Substitutions in a minibinder against a YbaB/EbfC protein

The target, a YbaB/EbfC DNA-binding family protein from Actinoplanes: MVSDATQEWFSKLVSDTQQRLGALSSLQDDPERFLGRSEQDGVTAVVAPGGNIVDLTLSRNSLLLGPEELAATILRTQREAARRADTEYAGAVQAAVGGEFDVNAILASRLDPDGLRTAAEGLAGSGR

The starting design, an 89-residue minibinder: DEIFEKIKKLYQRAFAIALAIFLHPKLGRDPENPEKYKDILIDDVMDLIEEIEEEEEDDDDDEEEEEIAKMMKMFLKQIIRFFLHLLSN

Predicted starting complex, target first:
């Protein structure tokens, strides 16, 4: 029922999609690839994308801080490590899906019923 | 050619929605309810896609256009299932 031109068009879309999905799947193959690291005042944090702490090291120098300053330094160091991890992961996702999609714009969208409809309507630059 | 552009836009929107559903839980900044991302259902996303298609004007009696839409809907469901699988890891 479908023409040869239609089948060829759809096959190309499927092939392009399979390449994107394969690239995205491969990002999960090495969980240590996207760890972010930061060090401040003897505090070292290693953080996975999304913010989970994988490792935290306190040097002797960090123990010279008072308890409140040490706690603040740990939080800042974790946040910076997380920021670096998130940036590397988002960049890899961007490379995997290609230029037809803007990963940072997608990450800025909201995930609620209205946000999903807005994302669906706005990604091509044409609104309703 | 006009039908290909419509279907291509639908694909891009659906893929972007699926990608958003996948990325926000992994890199969520400030969700009030982070477990809400895990409750998104394939049917809810497909219903949105169908609402978008229904806003197109009528087709003439083009059976090829209907077949393309069927092929695309089945393919989009596979894409969404793929992303939900990645999210569950």
């Amino acid at each position: 029922m479908v023409s040869d031109a239609t089948q060829e068009w759809f096959s190309k879309l499927v092939s392009d999609t399979q390449q994107r999905l394969g690239a995205l799947s491969s990002l999960q193959d090495d969980p240590e690839r996207f760890l972010g690291r930061s060090e401040q005042d003897g505090v070292t944090a290693v953080v996975a994308p999304g913010g989970n702490i994988v490792d935290l090291t306190l040097s002797r120098n960090s123990l010279l801080l008072g308890p409140e300053e040490l706690a603040a330094t740990i939080l800042r160091t974790q946040r910076e490590a997380a920021r670096r991890a998130d940036t590397e992961y988002a960049g890899a996702v961007q490379a995997a899906v290609g230029g037809e999609f803007d990963v940072n714009a997608i990450l800025a969208s909201r995930l609620d019923p209205d946000g999903l409809r807005t994302a669906a309507e706005g990604l091509a630059g044409s609104g309703r | 050619d006009e039908i290909f552009e419509k279907i291509k836009k639908l694909y891009q929107r659906a893929f972007a929605i699926a990608l958003a559903i996948f990325l926000h839980p992994k890199l969520g900044r400030d969700p009030e309810n982070p477990e809400k991302y895990k409750d998104i259902l394939i049917d809810d996303v497909m219903d949105l896609i169908e609402e978008i298609e229904e806003e197109e004007e009528d087709d003439d009696d083009d059976e090829e256009e209907e077949e393309i839409a069927k092929m695309m809907k089945m393919f989009l469901k596979q894409i969404i299932r793929f992303f939900l699988h990645l999210l569950s890891n």

The binder's first and third helices lay along a target helix running through F10, T17 and L21. The first also reached the target's V97, F101 and L107, and the second touched R117. Every structure and binding verdict here came from computation, not experiment. Below, "position" always refers to the binder, and residues written like T17 are the target's unless marked otherwise.

1. The first candidate changed K to N at position 9 and Y to Q at position 11, both in helix 1. The model said this greatly weakened the interface. Position 9 hardly touched the target either way. The tyrosine had packed on L13 and T17 and hydrogen-bonded to T17 and R20. Glutamine lost the R20 bond and the T17 packing, making it the likelier cause.

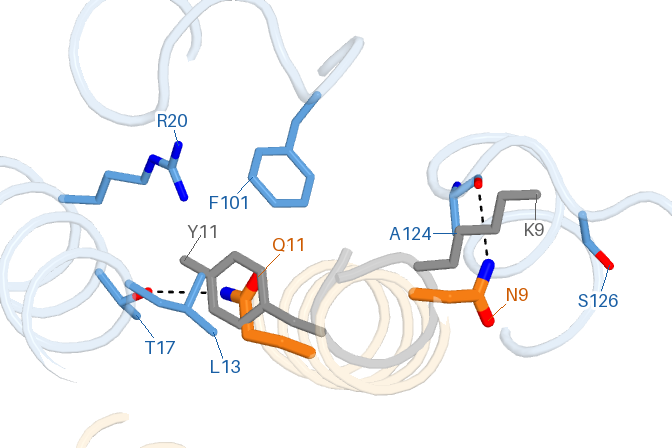
Y to Q at position 11 and K to N at position 9 near the target's L13, T17, R20 and S126, with old side chains gray, new ones orange and target residues blue. The close-ups each come from a single predicted structure, whose polar contacts are dashed; some don't hold up in repeat predictions, and the text doesn't count them.

2. With E to N at position 55 (helix 2) and F to A at position 82 (helix 3), the candidate performed worse in the prediction than the best design so far. Position 55 had no lasting contact in either form. Phenylalanine had rested on L21 and S25, whereas alanine only grazed L21. Neither substitution was tested alone, so the cause stayed uncertain.

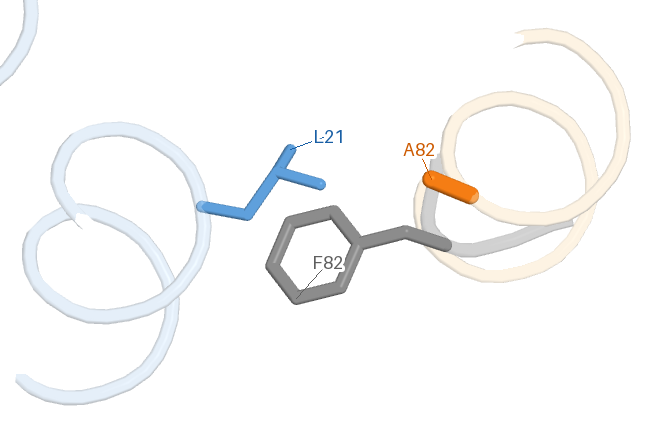
F to A at position 82 near the target's L21, with the old binder laid onto the new pose.

3. This candidate carried I to A at position 17, H to I at position 24 and F to L at position 75. It was expected to bind about as well as the best design so far, and was not kept. In helix 1, alanine lost the A120 contact, and isoleucine traded histidine's backbone hydrogen bonds and packing for contact with R110. Leucine kept the ring's partners, F10, V14 and T17, and added L13, suggesting that this greasy patch did not need an aromatic.

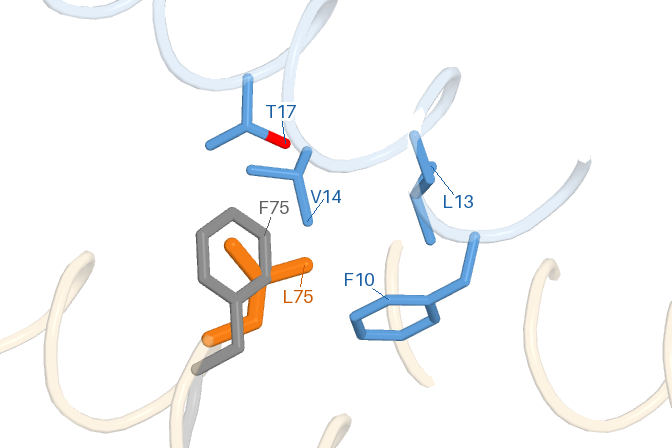
F to L at position 75 with the target's F10, L13, V14 and T17.

4. I'd call E to R at position 64 with F to W at position 75, both in helix 3, a heavy loser for predicted binding. Glutamate had packed on V2 and hydrogen-bonded to S3 and T6. Arginine, whose side chain donates hydrogen bonds rather than accepting them, only lay against M1. Tryptophan kept F10 and V14 but lost T17, so either substitution could have contributed.

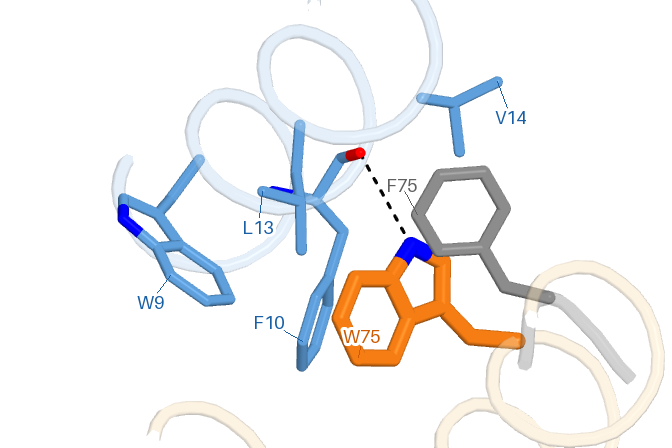
F to W at position 75 near the target's W9, F10, L13 and V14, with the old binder laid onto the new pose.

5. Following L to R at position 23 (helix 1) and L to K at position 86 (helix 3), the modelled complex was far less stable. No reliable binding arrangement emerged, so the new contacts were unknown. The first leucine had packed on V93 and L107, while the second only brushed Q28. Placing a charge against that nonpolar pair was a plausible cause.

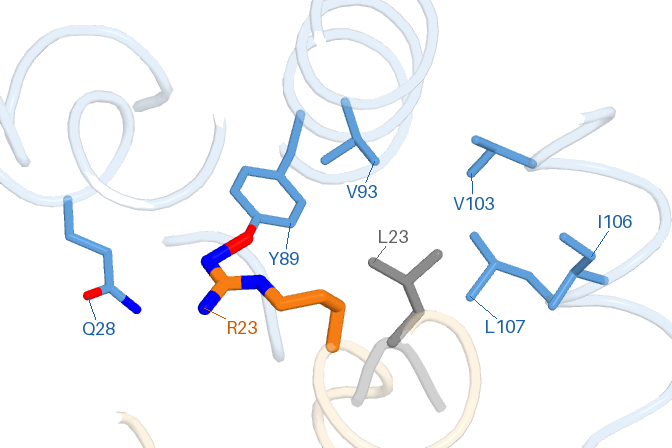
L to R at position 23 near the target's Y89, V93, I106 and L107.

6. Per the model, E to R at position 55 with F to Y at position 75 probably impaired recognition of the target. Position 55 again made no steady contact. Tyrosine kept F10 and V14 and replaced packing on T17 with a hydrogen bond. A hydroxyl may have suited this mostly nonpolar patch poorly, though the charge reversal could also have mattered.

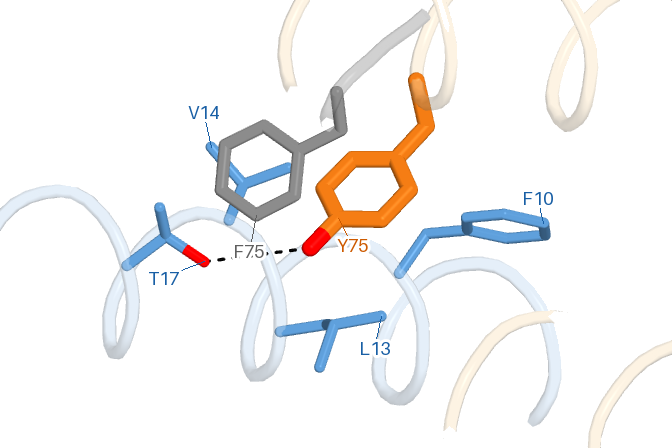
F to Y at position 75 with the target's F10, L13, V14 and T17.

7. The model said that F to Y at position 15 with A to V at position 20, both in helix 1, severely weakened the interface. It could not place this candidate with confidence. The phenylalanine had nestled among R20, L21, V97 and F101, and the alanine had sat just off I106, S109 and L111. There may have been no room for an added hydroxyl or a branched side chain.

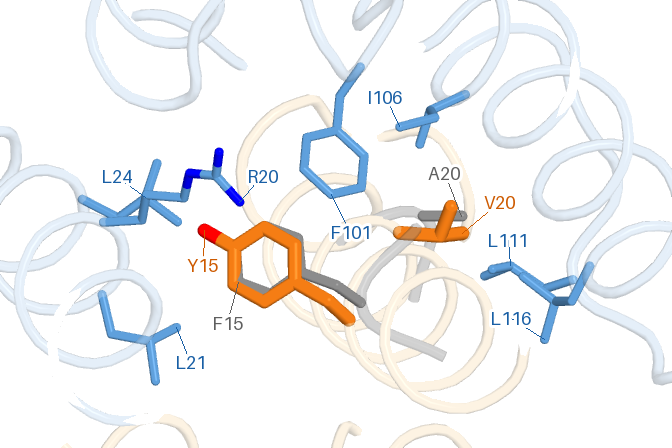
F to Y at position 15 and A to V at position 20 near the target's R20, L21, F101, I106 and L111.

8. With F to H at position 4 and A to S at position 16, both in helix 1, predicted performance was better than that of the best design so far. Histidine preserved the ring packing on T6 and W9 and added a hydrogen bond to T6, a plausible source of the gain. Serine touched I106, where alanine had touched F101 and L123. Both substitutions were carried forward.

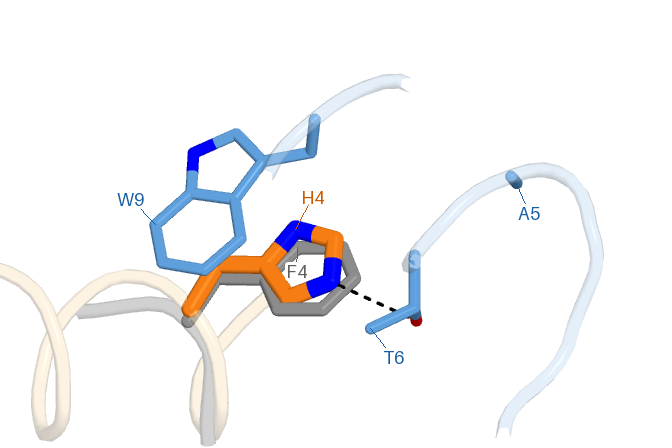
F to H at position 4 with the target's A5, T6 and W9.

9. The candidate with E to D at position 64 and Q to Y at position 78, both in helix 3, was expected to bind less tightly than the best design so far. Aspartate kept the charge but lost the hydrogen bonds to S3 and T6, perhaps because it was too short. Tyrosine, replacing a glutamine without steady contacts, merely skimmed Q18 and L21.

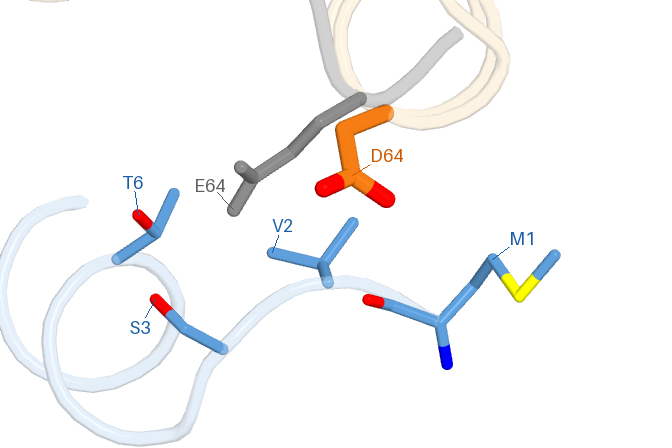
E to D at position 64 near the target's M1, V2, S3 and T6.

10. I'd call the combination of K to I at position 26, E to D at position 56 and E to Q at position 64 a loser for modelled binding. Isoleucine, in helix 1, made firmer contact with Y89, and position 56, in helix 2, stayed off the target. Glutamine kept the T6 bond but lost V2 and S3. Together with candidates 4 and 9, this suggested that glutamate's length and charge both mattered.

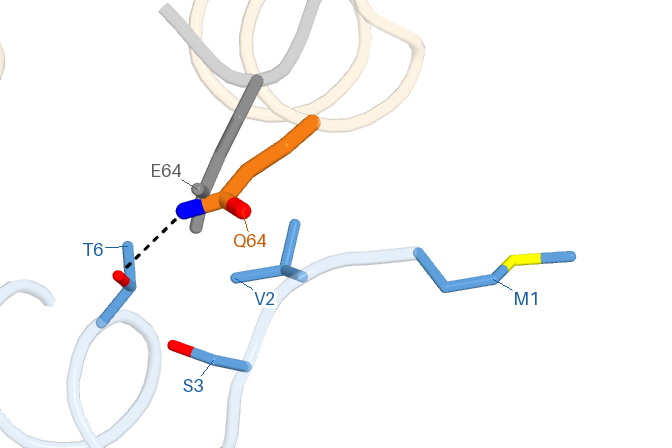
E to Q at position 64 near the target's M1, V2, S3 and T6.

11. Following I to S at position 21, H to I at position 24 and I to L at position 68, the predicted complex was more stable. All three were carried forward. Position 21, in helix 1, gave up a faint touch on L111, and position 24 lost its backbone hydrogen bonds while still packing on L111. In helix 3, leucine extended the contact with T6 to W9 and F10. That nonpolar packing may have helped, but its share was not isolated.

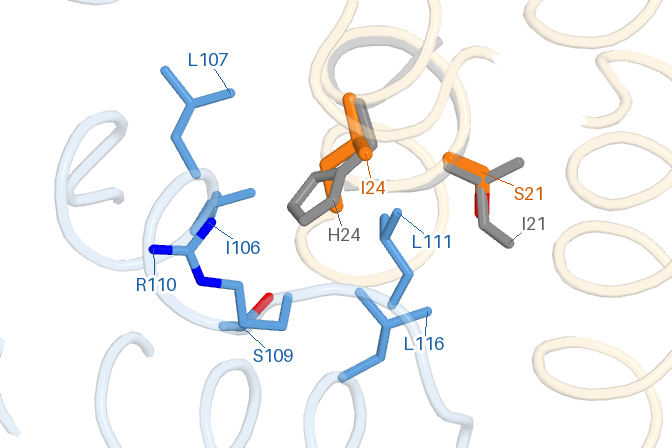
H to I at position 24 and I to S at position 21 near the target's I106, L107, S109, R110 and L111.

12. Per the model, S to I at position 16 with E to S at position 67 probably left recognition about intact. Serine 16 of the binder had by now been resting on A120, and isoleucine added F101, I106, L123 and A124. In helix 3, position 67 exchanged packing on V2 for a hydrogen bond to the M1 backbone. The broader contact brought no net gain, and neither substitution was kept.

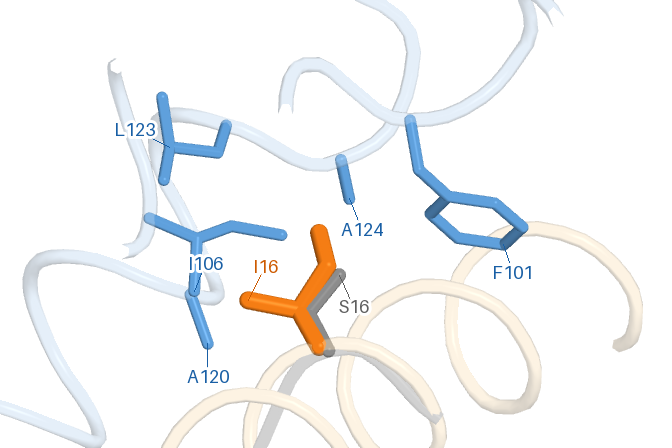
S to I at position 16 with the target's F101, I106, A120, L123 and A124.

13. The model said that Q to L at position 12 with F to L at position 75 left the interface essentially unchanged. In helix 1, position 12 stayed on F101 and swapped a hydrogen bond to E100 for packing on E100 and A124. Leucine at position 75 again covered F10, L13, V14 and T17, reinforcing the idea that it could stand in for phenylalanine. The best design so far stayed in place.

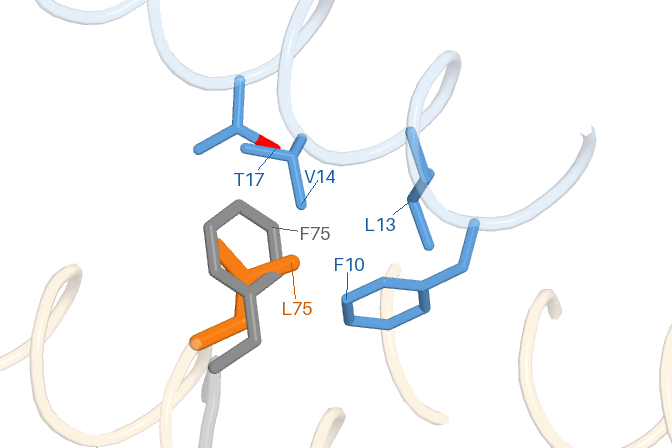
F to L at position 75 beside the target's F10, L13, V14 and T17.

14. With K to R at position 8, G to V at position 28 and F to L at position 82, the candidate performed far worse in the prediction. In helix 1, arginine kept the E100 salt bridge but lost lysine's packing on W9 and L13, which may have been costly. Valine, in the loop after that helix, lay on L111 instead of near G50 and may have strained a backbone suited to glycine. Leucine kept L21 but lost S25.

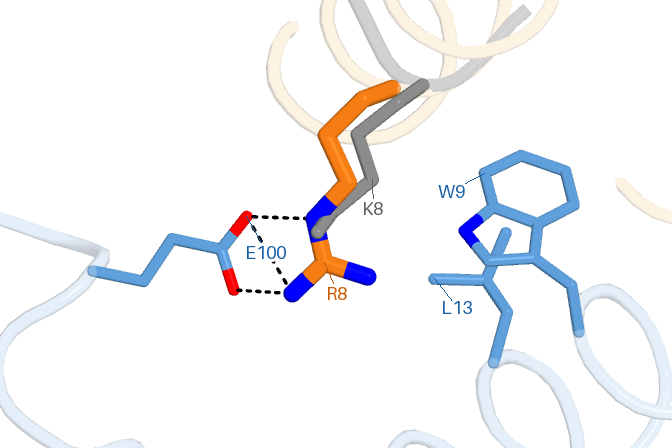
K to R at position 8 near the target's W9, L13 and E100.

15. The candidate with L to M at position 27, Y to W at position 37 and F to W at position 75 was expected to bind about as well as the best design so far. It was not kept. Methionine, in helix 1, held D86 and Y89 but lost L107, while position 37, in helix 2, remained marginal. Tryptophan at position 75 retained F10, V14 and T17 and added Q18. Its tolerance here pointed toward position 64 as the larger problem in candidate 4.

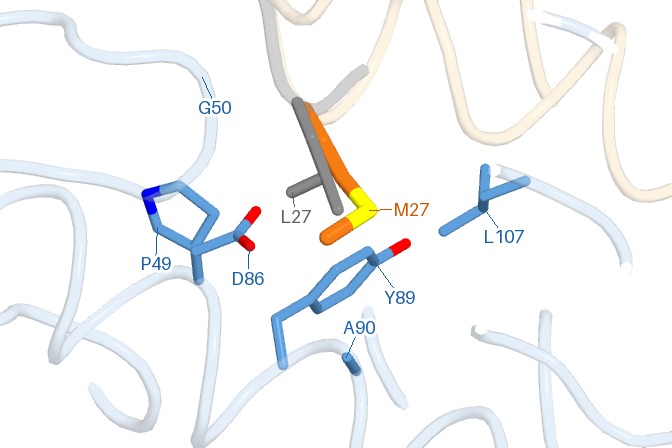
L to M at position 27 near the target's P49, D86, Y89 and L107.

16. I'd call G to N at position 28 with F to S at position 82 a winner for predicted binding. Both were carried forward. Glycine had scarcely reached G50, whereas asparagine packed on it and hydrogen-bonded to its backbone, and the binder's R29 gained a salt bridge to D86. Serine kept L21 but lost S25. Asparagine, which tolerates many of the loop conformations glycine adopts, seemed the likelier contributor, and a large ring at position 82 appeared dispensable.

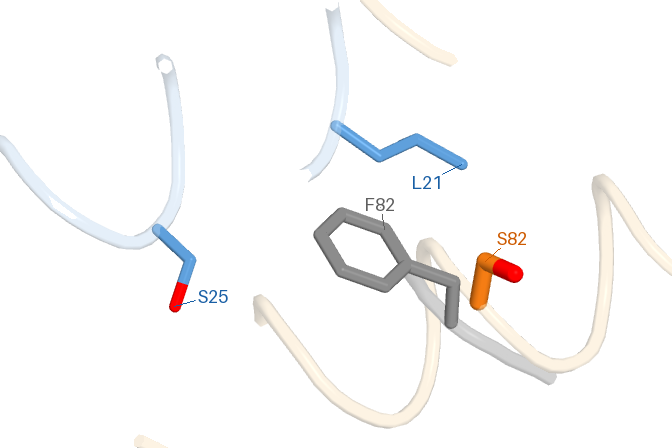
F to S at position 82 near the target's L21 and S25.

17. Following K to H at position 8, R to D at position 29 and L to W at position 86, the computed complex was much less stable. Histidine reduced the E100 salt bridge to a hydrogen bond and lost L13. In the loop, aspartate gave up the salt bridge to the likewise acidic D86. Tryptophan left leucine's place on L24 and S25 and only grazed Q28. Any of these losses could have contributed.

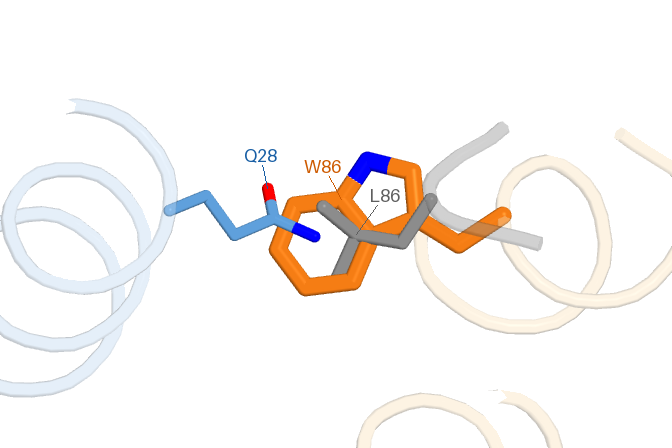
L to W at position 86 near the target's Q28, with the old binder laid onto the new pose.

18. Per the model, Y to F at position 11, Q to H at position 12 and L to Y at position 68 probably impaired recognition. Phenylalanine kept the packing on L13, T17 and F101 but could not hydrogen-bond to T17 or R20. Histidine bonded to the E100 backbone, tyrosine added V2 and a bond to T6, and the binder's K8 lost its salt bridge. As in candidate 1, losing the link to R20 was a likely cost.

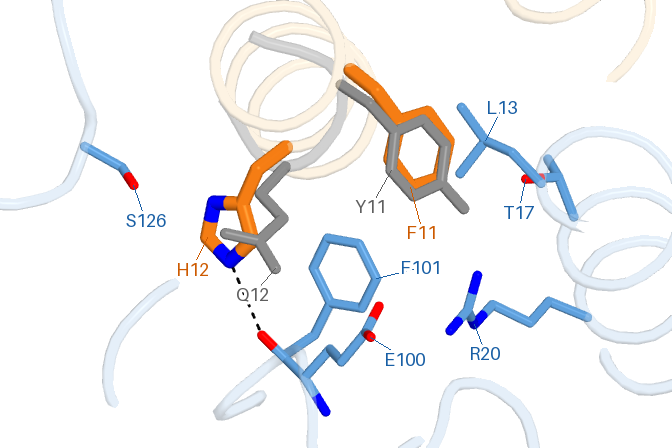
Y to F at position 11 and Q to H at position 12 near the target's L13, T17, R20, E100 and F101.

The best design overall was candidate 16, which also carried the substitutions from candidates 8 and 11. It was predicted to bind far better than the starting design, with a confidently modelled interface.

Its sequence: DEIHEKIKKLYQRAFSIALASFLIPKLNRDPENPEKYKDILIDDVMDLIEEIEEEEEDDDDDEEEEELAKMMKMFLKQIIRSFLHLLSN

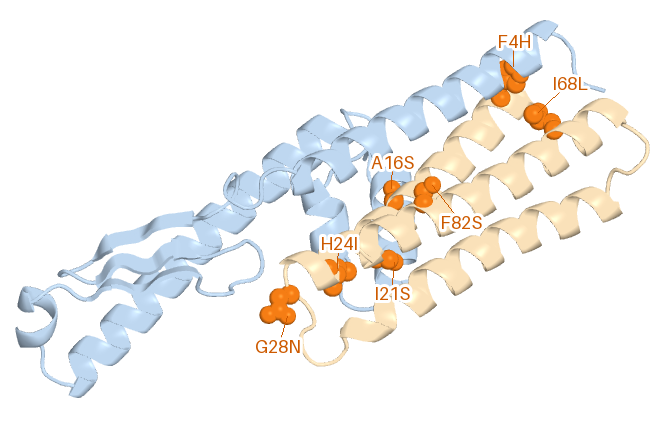
The final complex, with the target pale blue, the binder pale orange and side chains that differ from the start as orange spheres.

For this target, the predictions favored a nonpolar core: phenylalanine at position 15 against V97 and F101, leucine at position 23 against V93 and L107, and leucine at position 86 against L24. Position 75, facing F10 and V14, accepted phenylalanine, leucine or, in one setting, tryptophan.

Around that core they favored specific polar partners: tyrosine at position 11 for T17 and R20, lysine at position 8 for E100, glutamate at position 64 and histidine at position 4 for T6, asparagine at position 28 for the G50 backbone, and arginine at position 29 for D86.

They argued against charge or added hydroxyls in the core, added bulk at position 20, valine at position 28, and even conservative replacements at positions 8, 11 and 64. Because substitutions always came in groups, each of these preferences remained an inference.